# Designing a nanobody against ribosomal protein L14

The target is eukaryotic ribosomal protein L14: MIFVRSFFEVADNTGATGAKCIKVVRKRTQSNFCVGDFLIVAIQTAKPRKKVKKGEVRQAVLIRQKKKIVRPDGFILCFSNNSIVLINKQKNPLGTRIKGPVAQELRKNKYMKVISMAQAVI

The starting nanobody, numbered sequentially rather than by an antibody scheme: QVQLVESGGGLVRPGGSLRLSCAASGSISSIDILGWYRQAPGKQRELVARIYRDGRIEYADSVKGRFTISRDNAKNAVYLQMNSLKPEDTAVYYCNAPILREGLDQYWGQGTQVTVSS

Predicted structure:
């Protein structure tokens, strides 16, 4: 498990605000992550009196990335932050809202309930 | 299945030391993440220290410099050396192992009582 130590903004309303990547769950041992990746994260910062607490280990999916996304038509997209939403064991969102847009590449990974919660898909 | 067994708790005077041990049993050949949490009466459970298989370590601010976490990968065991104990360290201490199978399963020990009082 060699892994990723990147910091993520948490974009849902679970109470968590920031998290660190513990593991990127996929077959290849790449150090980079991309939208739609399933992550194991440690919550680094959280709001008080909310369901998710600092220090918890949770499952997450990446919804926005800083690294360029190059689309087949030549369009290039990148976000200002790497952002995640927290998911349960069944890969459903823990929260009820997502702040900001999600990249449409998320559709490839079948996180449709996460997409349905987004304010915009770009 | 995974079972976690803590040991080493007890009563100690302020300034004293204790060493907690947690051994995993069952069919786990490697655990990526092992940690210690504690829960004082009337308070929420909080992270004390976490150690990863690659050697990364995290401590709560309240225990930095006093507690040392370590692990023995061959035995799938984690240890917490607690020095310079204070009354506010009094709590039940739990061993934790989040393990990824199809989803992330959380495994917890039964807890061991640590009491720091004169």
């Amino acid at each position: 498990m060699i892994f990723v130590r990147s910091f993520f903004e948490v974009a849902d309303n679970t109470g968590a605000t920031g998290a660190k990547c513990i593991k990127v769950v996929r077959k290849r041992t790449q150090s980079n992550f991309c939208v739609g990746d399933f992550l194991i994260v440690a919550i680094q910062t959280a709001k008080p009196r909310k369901k998710v607490k600092k220090g918890e280990v949770r499952q997450a999916v990446l919804i926005r990335q800083k690294k360029k996304i190059v689309r087949p038509d030549g369009f290039i997209l990148c976000f200002s932050n790497n952002s995640i939403v927290l998911i349960n064991k069944q890969k459903n969102p823990l929260g009820t809202r997502i702040k900001g847009p999600v990249a449409q590449e998320l559709r490839k990974n079948k996180y449709m309930k996460v997409i349905s919660m987004a304010q915009a898909v770009i | 299945q995974v079972q976690l067994v803590e040991s080493g708790g007890g009563l100690v005077r302020p300034g004293g030391s204790l060493r907690l041990s947690c051994a995993a049993s069952g069919s786990i050949s490697s655990i990526d993440i092992l940690g210690w949490y504690r829960q004082a009466p009337g308070k929420q459970r909080e992270l004390v220290a976490r150690i990863y298989r690659d050697g990364r370590i995290e401590y709560a601010d309240s225990v930095k410099g006093r507690f040392t976490i370590s692990r023995d990968n061959a035995k799938n065991a984690v240890y917490l050396q607690m020095n310079s104990l204070k009354p506010e360290d009094t709590a039940v201490y739990y061993c934790n192992a989040p393990i990824l199978r199809e989803g992330l399963d959380q495994y917890w020990g039964q807890g061991t009582q640590v009491t720091v009082s004169s």

All structures and binding effects here are model predictions, not experimental findings.

## Design 1

Problem: What does G103A/L104H, in the binder's CDR3, do to binding?

Solution: Predicted affinity decreases sharply. In the starting design, G103 grazes target Q59 and K89, while L104 packs against target I40, V57, R58 and Q59 and hydrogen-bonds to Q59 through its backbone. The variant has no reliable pose. Polar histidine may suit this partly hydrophobic patch poorly, or alanine may restrict the loop.

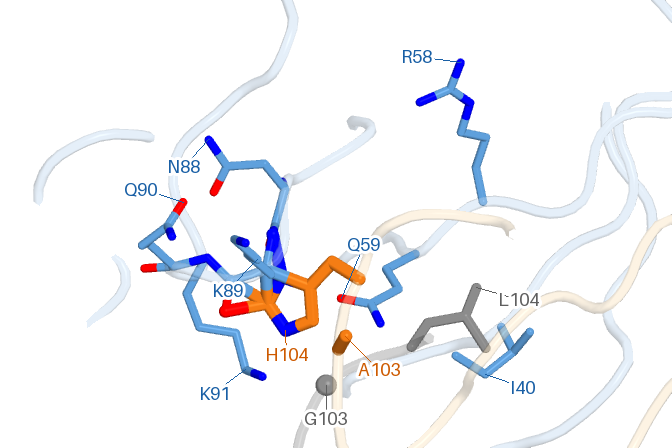
G103A/L104H near target I40, R58, Q59 and K89, with old side chains gray, new ones orange and target residues blue. In every panel, a dashed line is a polar contact in that particular model; some don't hold up in repeat predictions, and the text doesn't count them.

## Design 2

Problem: How does the binder fare with R50Y/E58H in CDR2?

Solution: It is far less likely to bind, by the model. R50 donates a hydrogen bond to the backbone of target G55, and E58 brushes target Q44. The variant cannot be placed confidently, perhaps because tyrosine cannot reproduce arginine's flexible reach to that backbone.

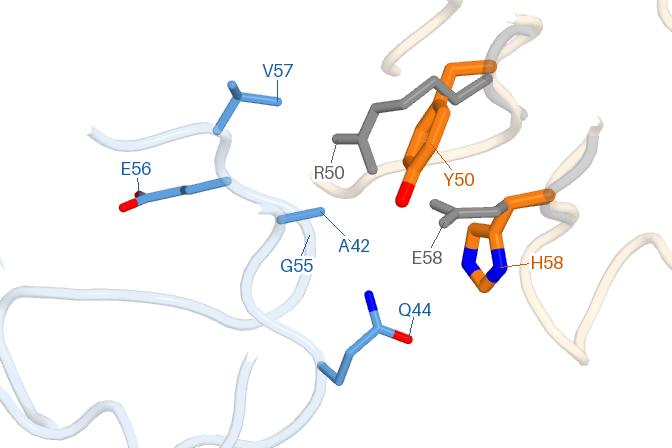
R50Y/E58H laid onto the earlier pose, near target Q44 and G55.

## Design 3

Problem: What follows from I28T, which puts a smaller, polar residue in CDR1?

Solution: Predicted affinity increases, and this becomes the current lead. Neither residue touches the target steadily, so the effect is presumably indirect. Binder L100 trades target V25 for I22 and gains a backbone hydrogen bond to target K23, while binder E102 settles against target F38. Binder D32 loses its salt bridge to target K23, and binder Y52 loosens from target I22.

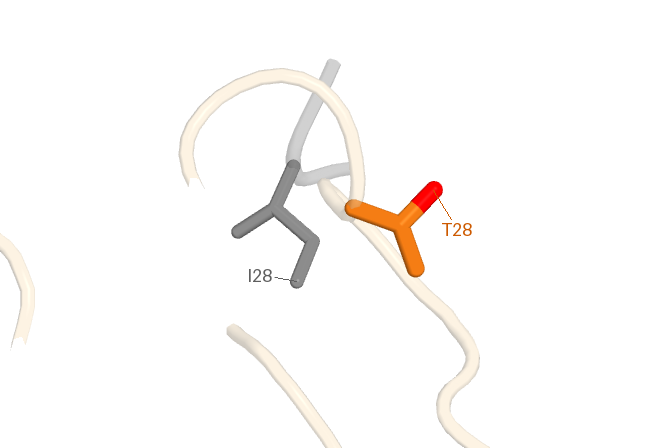
I28T, with no target residue close enough to draw.

## Design 4

Problem: What if E102L/D105T removes two negative charges from CDR3?

Solution: The design is predicted to bind much worse than the current lead. E102 rests on target F38 and forms a salt bridge with target K91, while D105 pairs with target K89. L102 finds no steady partner, and T105 only skims K89. Giving up both charge pairs beside these lysines is a plausible cause.

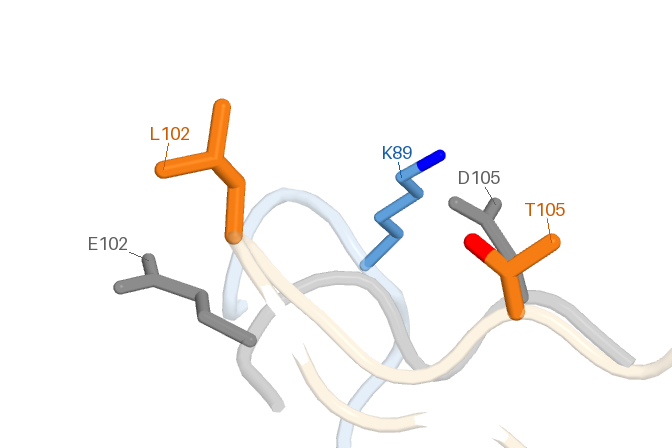
E102L/D105T near target K89, with the old binder laid onto the new pose.

## Design 5

Problem: Does G103D, an added acid in CDR3, change the prediction?

Solution: The substitution is expected to reduce affinity. G103 makes a backbone hydrogen bond to target Q59, whereas D103 only grazes target Q59, K89 and K91. Binder L104 takes over the bond to Q59, but binder E102 loses its F38 packing and K91 salt bridge. The loop may depend on glycine's flexibility, and nearby lysines do not guarantee a charge pair.

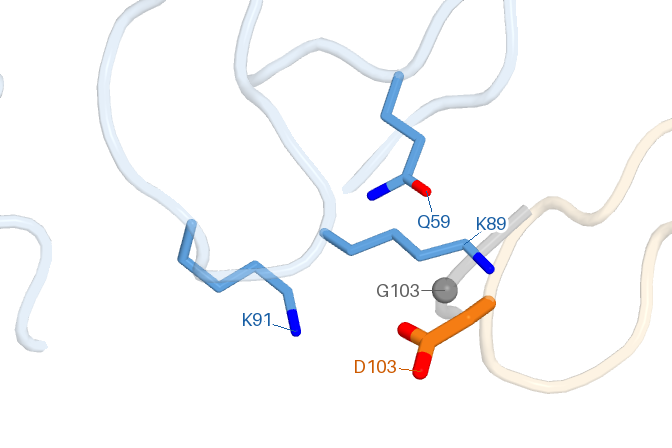
G103D near target Q59, K89 and K91.

## Design 6

Problem: How does I33R/P98V, spanning CDR1 and CDR3, compare with the current lead?

Solution: It is predicted to bind far worse. I33 packs against target I22, and P98 against target V57; the variant yields no trustworthy pose. A charged arginine facing hydrophobic I22 is a likely mismatch, though replacing proline could also reshape CDR3.

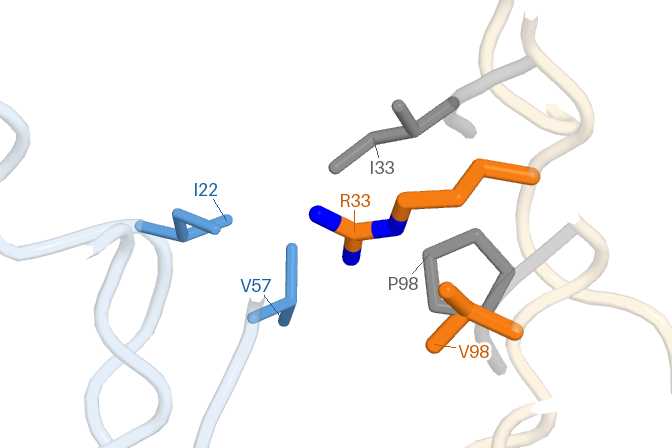
I33R/P98V near target I22 and V57.

## Design 7

Problem: What happens when L100E/L104F replaces both CDR3 leucines?

Solution: Predicted affinity falls steeply. L100 lies against target I22 and I40, with a backbone hydrogen bond to target K23, and L104 covers target I40 and V57 through Q59. No dependable pose emerges. Burying glutamate against isoleucines is probably costly, and phenylalanine may be too bulky.

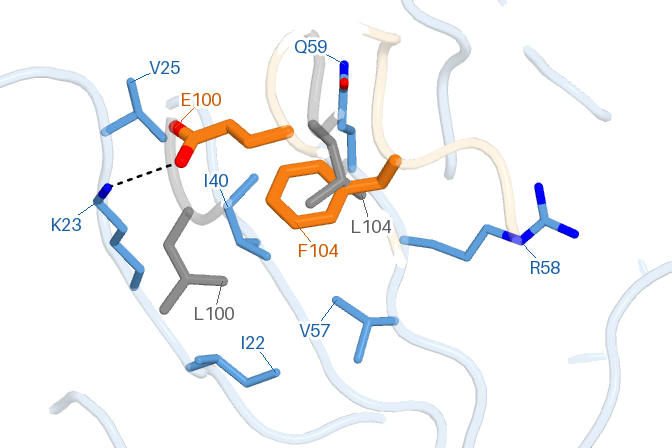
L100E/L104F near target I22, K23, I40 and V57 through Q59.

## Design 8

Problem: Where does R101L/L104I, also in CDR3, leave the binder?

Solution: By the model, binding becomes much less likely. R101 has only glancing contact with target I40 and Q59, whereas L104 packs closely there. The variant's placement is uncertain. Isoleucine branches nearer the backbone than leucine, so shape may matter as well as hydrophobicity, although R101L could contribute.

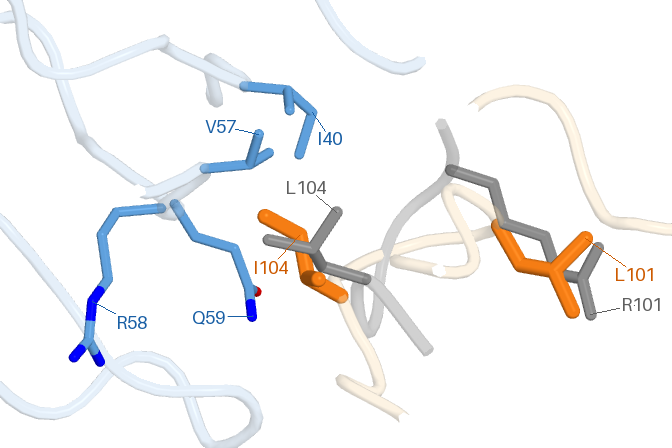
R101L/L104I near target I40, V57, R58 and Q59.

## Design 9

Problem: What is the effect of Y52S/L100Q, two small-to-medium polar replacements in CDR2 and CDR3?

Solution: The pair is expected to reduce affinity greatly. Y52 only brushes target I22, but L100 packs against target I22 and I40. The model settles on no pose. Glutamine, like glutamate earlier, may be too polar for those isoleucines.

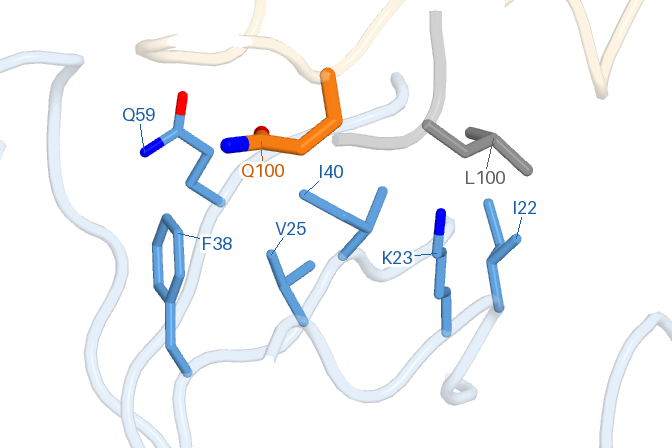
L100Q near target I22, K23 and I40.

## Design 10

Problem: How does I33F/L104V fare, enlarging a CDR1 side chain and shrinking one in CDR3?

Solution: Predicted affinity decreases heavily. The lead's I33 meets target I22, and its L104 spans target I40 and V57 through Q59, but the variant docks without confidence. Both replacements are hydrophobic, which suggests a problem of fit: phenylalanine may crowd its site, or valine fall short.

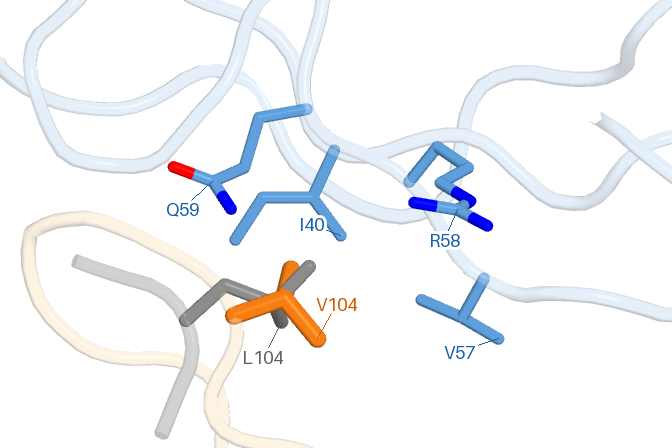
L104V near target I40, V57, R58 and Q59.

## Design 11

Problem: What comes of R53K in CDR2 together with E102Y in CDR3?

Solution: R53K/E102Y is predicted to bind worse. Neither residue at 53 contacts the target steadily. Y102 gives up glutamate's contacts with target F38 and K91 without replacing them, and binder L100 loses its I22 packing and backbone bond to target K23. This rearrangement of CDR3 may explain the decline.

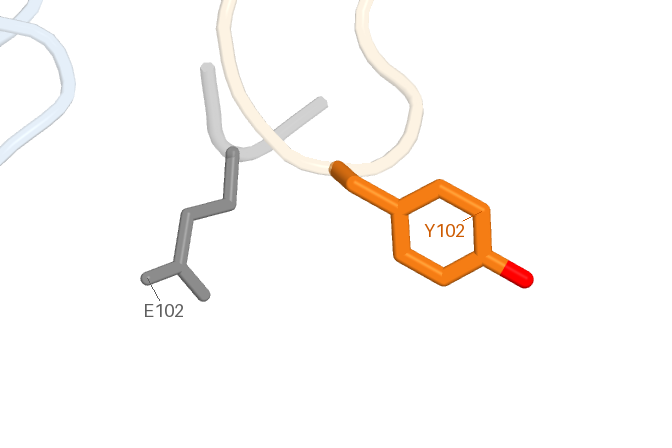
E102Y, with the old binder laid onto the new pose and no target residue close enough to draw.

## Design 12

Problem: Does Y52F, which removes a hydroxyl from CDR2, matter?

Solution: Predicted affinity is essentially unchanged, so the current lead stays. Both rings lightly touch target I22, suggesting that the hydroxyl contributes little in this pose.

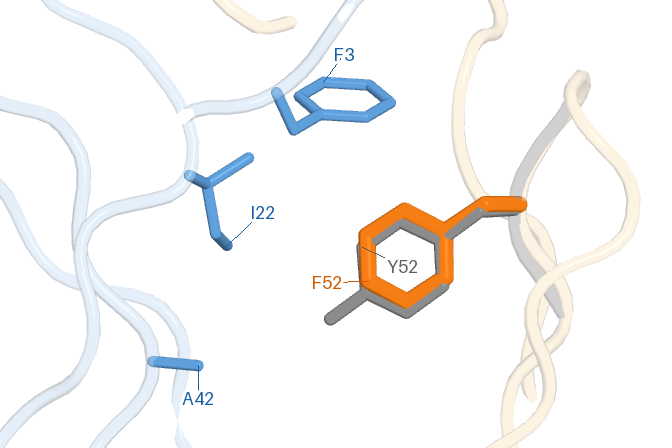
Y52F near target F3, I22 and A42.

## Design 13

Problem: What does a proline in CDR3, E102P, do?

Solution: The design is about as likely to bind, by the model, and is not carried forward. P102 loses the salt bridge to target K91 but keeps packing on target F38 and adds V25. That bridge thus appears dispensable, perhaps because proline supplies packing that L102 and Y102 lacked.

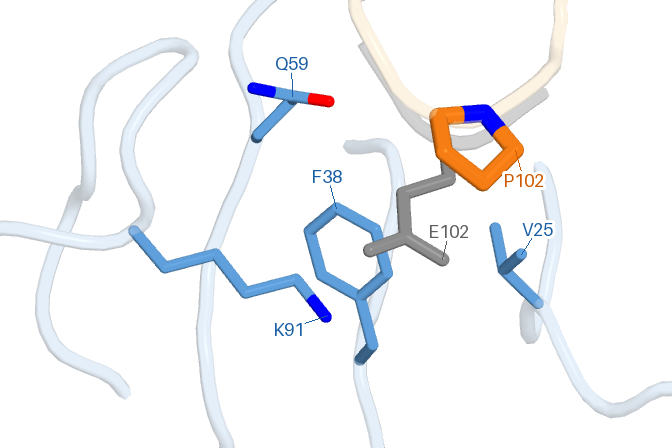
E102P near target V25, F38 and K91.

## Design 14

Problem: How does the binder respond to Y52I/P98N, in CDR2 and CDR3?

Solution: It is predicted to bind better and becomes the current lead. I52 loses tyrosine's light contact with target I22, and N98 touches target V57 less than proline does, so any benefit seems to lie elsewhere. Binder R56 and L104 gain hydrogen bonds involving target I22's backbone and Q59, respectively. Binder L100 shifts from target I22 to K23, while E102 loses its F38 packing and K91 bridge. Neither substitution can be credited alone.

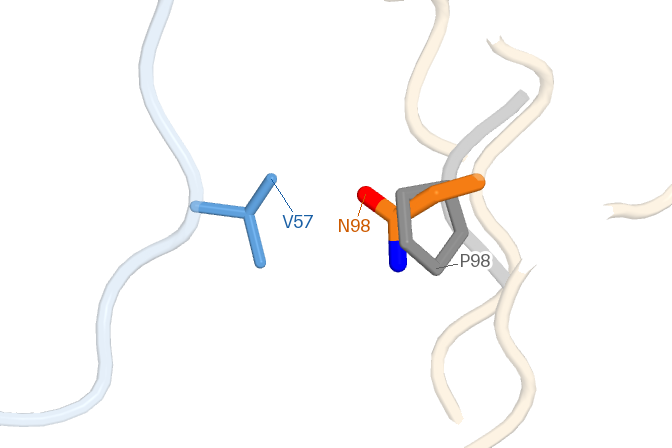
P98N near target V57.

## Design 15

Problem: What about I52Y/R56Y, which restores one CDR2 tyrosine and adds another?

Solution: The pair is expected to enhance affinity, making this the current lead. Y52 packs against target F3 and I22, where I52 had no steady contact. R56 lay against target R5, positive beside positive; Y56 keeps that packing without the like charge, though it gives up the hydrogen bond to target I22. Aromatic packing and relieved repulsion may both help.

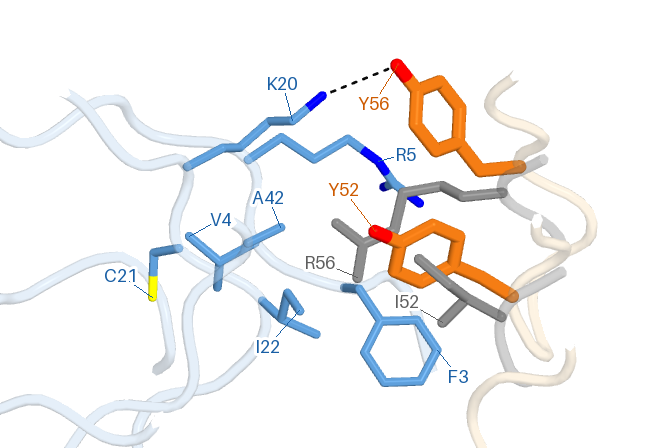
I52Y/R56Y near target F3, R5 and I22.

## Design 16

Problem: What do two tyrosines in CDR3, R101Y/L104Y, bring?

Solution: Predicted affinity decreases substantially. R101 grazes target K23 and V25, whereas Y101 forms a backbone hydrogen bond to K23. Y104 still packs on target V57 through Q59 and gains hydrogen bonds to V57 and K89, but loses leucine's I40 packing and backbone bond to Q59. The new polar contacts apparently cannot make up for leucine's fit, though Y101 may share responsibility.

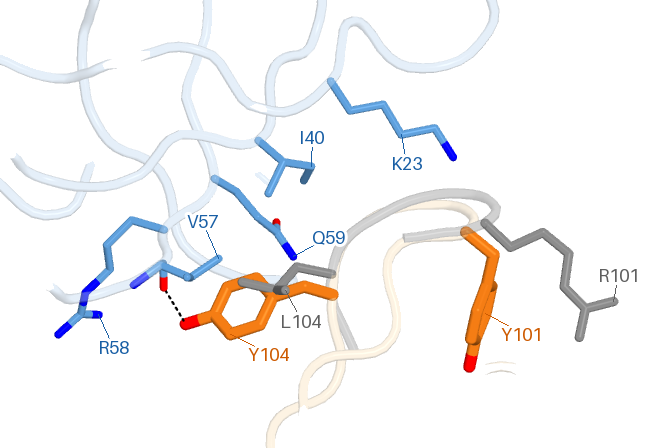
R101Y/L104Y near target K23, I40 and V57 through Q59.

## Design 17

Problem: How does Y52A/L104K, in CDR2 and CDR3, compare?

Solution: The model makes it far less likely to bind. Y52 covers target F3 and I22, and L104 sits against target I40 and V57 through Q59. No convincing pose remains. Alanine probably cannot fill the ring's place, and lysine would bring positive charge to a partly hydrophobic patch beside target R58.

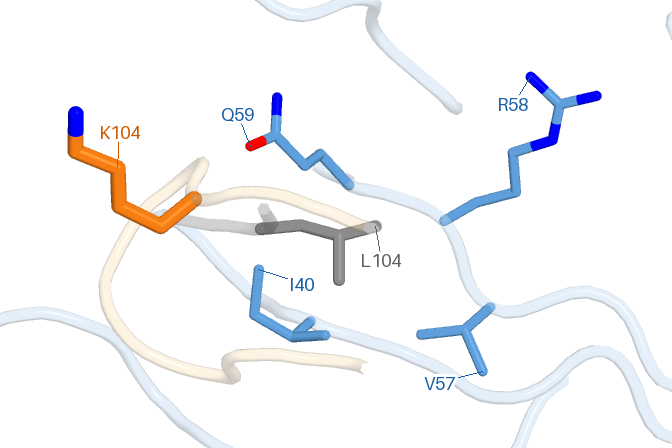
Y52A/L104K shown at position 104, laid onto the earlier pose near target I40, V57, R58 and Q59.

## Design 18

Problem: What if E58D shortens an acid in CDR2?

Solution: Predicted affinity holds about level, and the current lead is kept. E58 forms a salt bridge with target K20, while D58 makes no steady contact. The bridge therefore seems to contribute little.

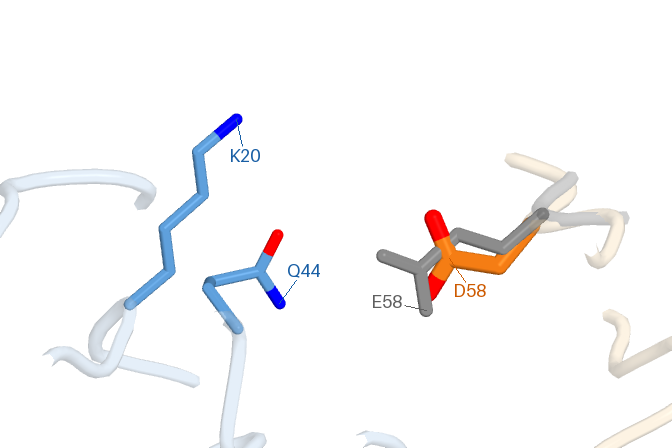
E58D near target K20 and Q44.

## Design 19

Problem: What results from R50W/Q106W, placing tryptophans in CDR2 and CDR3?

Solution: The design is predicted to bind much worse. R50 hydrogen-bonds to the backbone of target G55, and Q106 just reaches target V57. The variant's pose is unresolved. As with R50Y, a rigid ring may be unable to replace arginine, though W106 could also interfere.

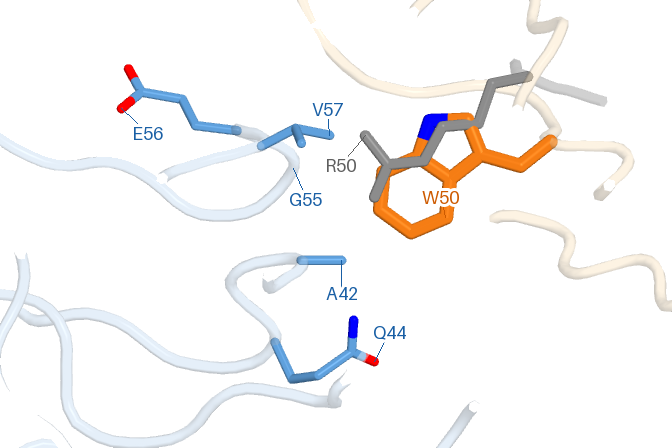
R50W near target Q44, G55 and V57.

## What this target wants

Design 15 is the best overall and is predicted to bind far better than the start. It carries I28T/R56Y/P98N, with position 52 back to tyrosine.

Its sequence: QVQLVESGGGLVRPGGSLRLSCAASGSTSSIDILGWYRQAPGKQRELVARIYRDGYIEYADSVKGRFTISRDNAKNAVYLQMNSLKPEDTAVYYCNANILREGLDQYWGQGTQVTVSS

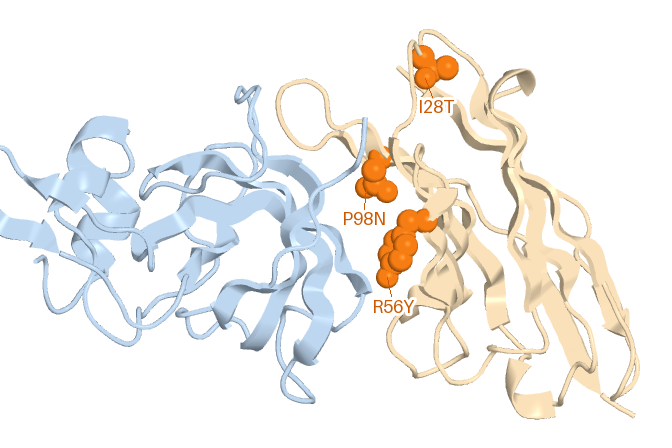
The final complex, with the target pale blue, the binder pale orange and side chains that differ from the start as orange spheres.

The predictions favor aliphatic side chains on the target's strands: binder L104 against I40 and V57 through Q59, L100 against K23 and I40, and I33 against I22. They also favor keeping R50, which joins framework Y37 in hydrogen-bonding to the backbone of target G55. Every design replacing L104, L100, I33 or R50 has much lower predicted affinity, although each carries a second substitution.

Near the target's N-terminus, the model prefers tyrosines at binder 52 and 56, against F3, I22 and R5, with binder D54 pairing with R5. Elsewhere it favors threonine at 28, keeps glycine at 103 and accepts asparagine at 98. D105 pairs with target K89 and seems worth retaining, whereas the salt bridges from binder 58 and 102 appear optional.

The predictions argue against charged or polar groups at the hydrophobic contacts, against resizing or reshaping L104, against rings at 50, and against positive charge facing target R5.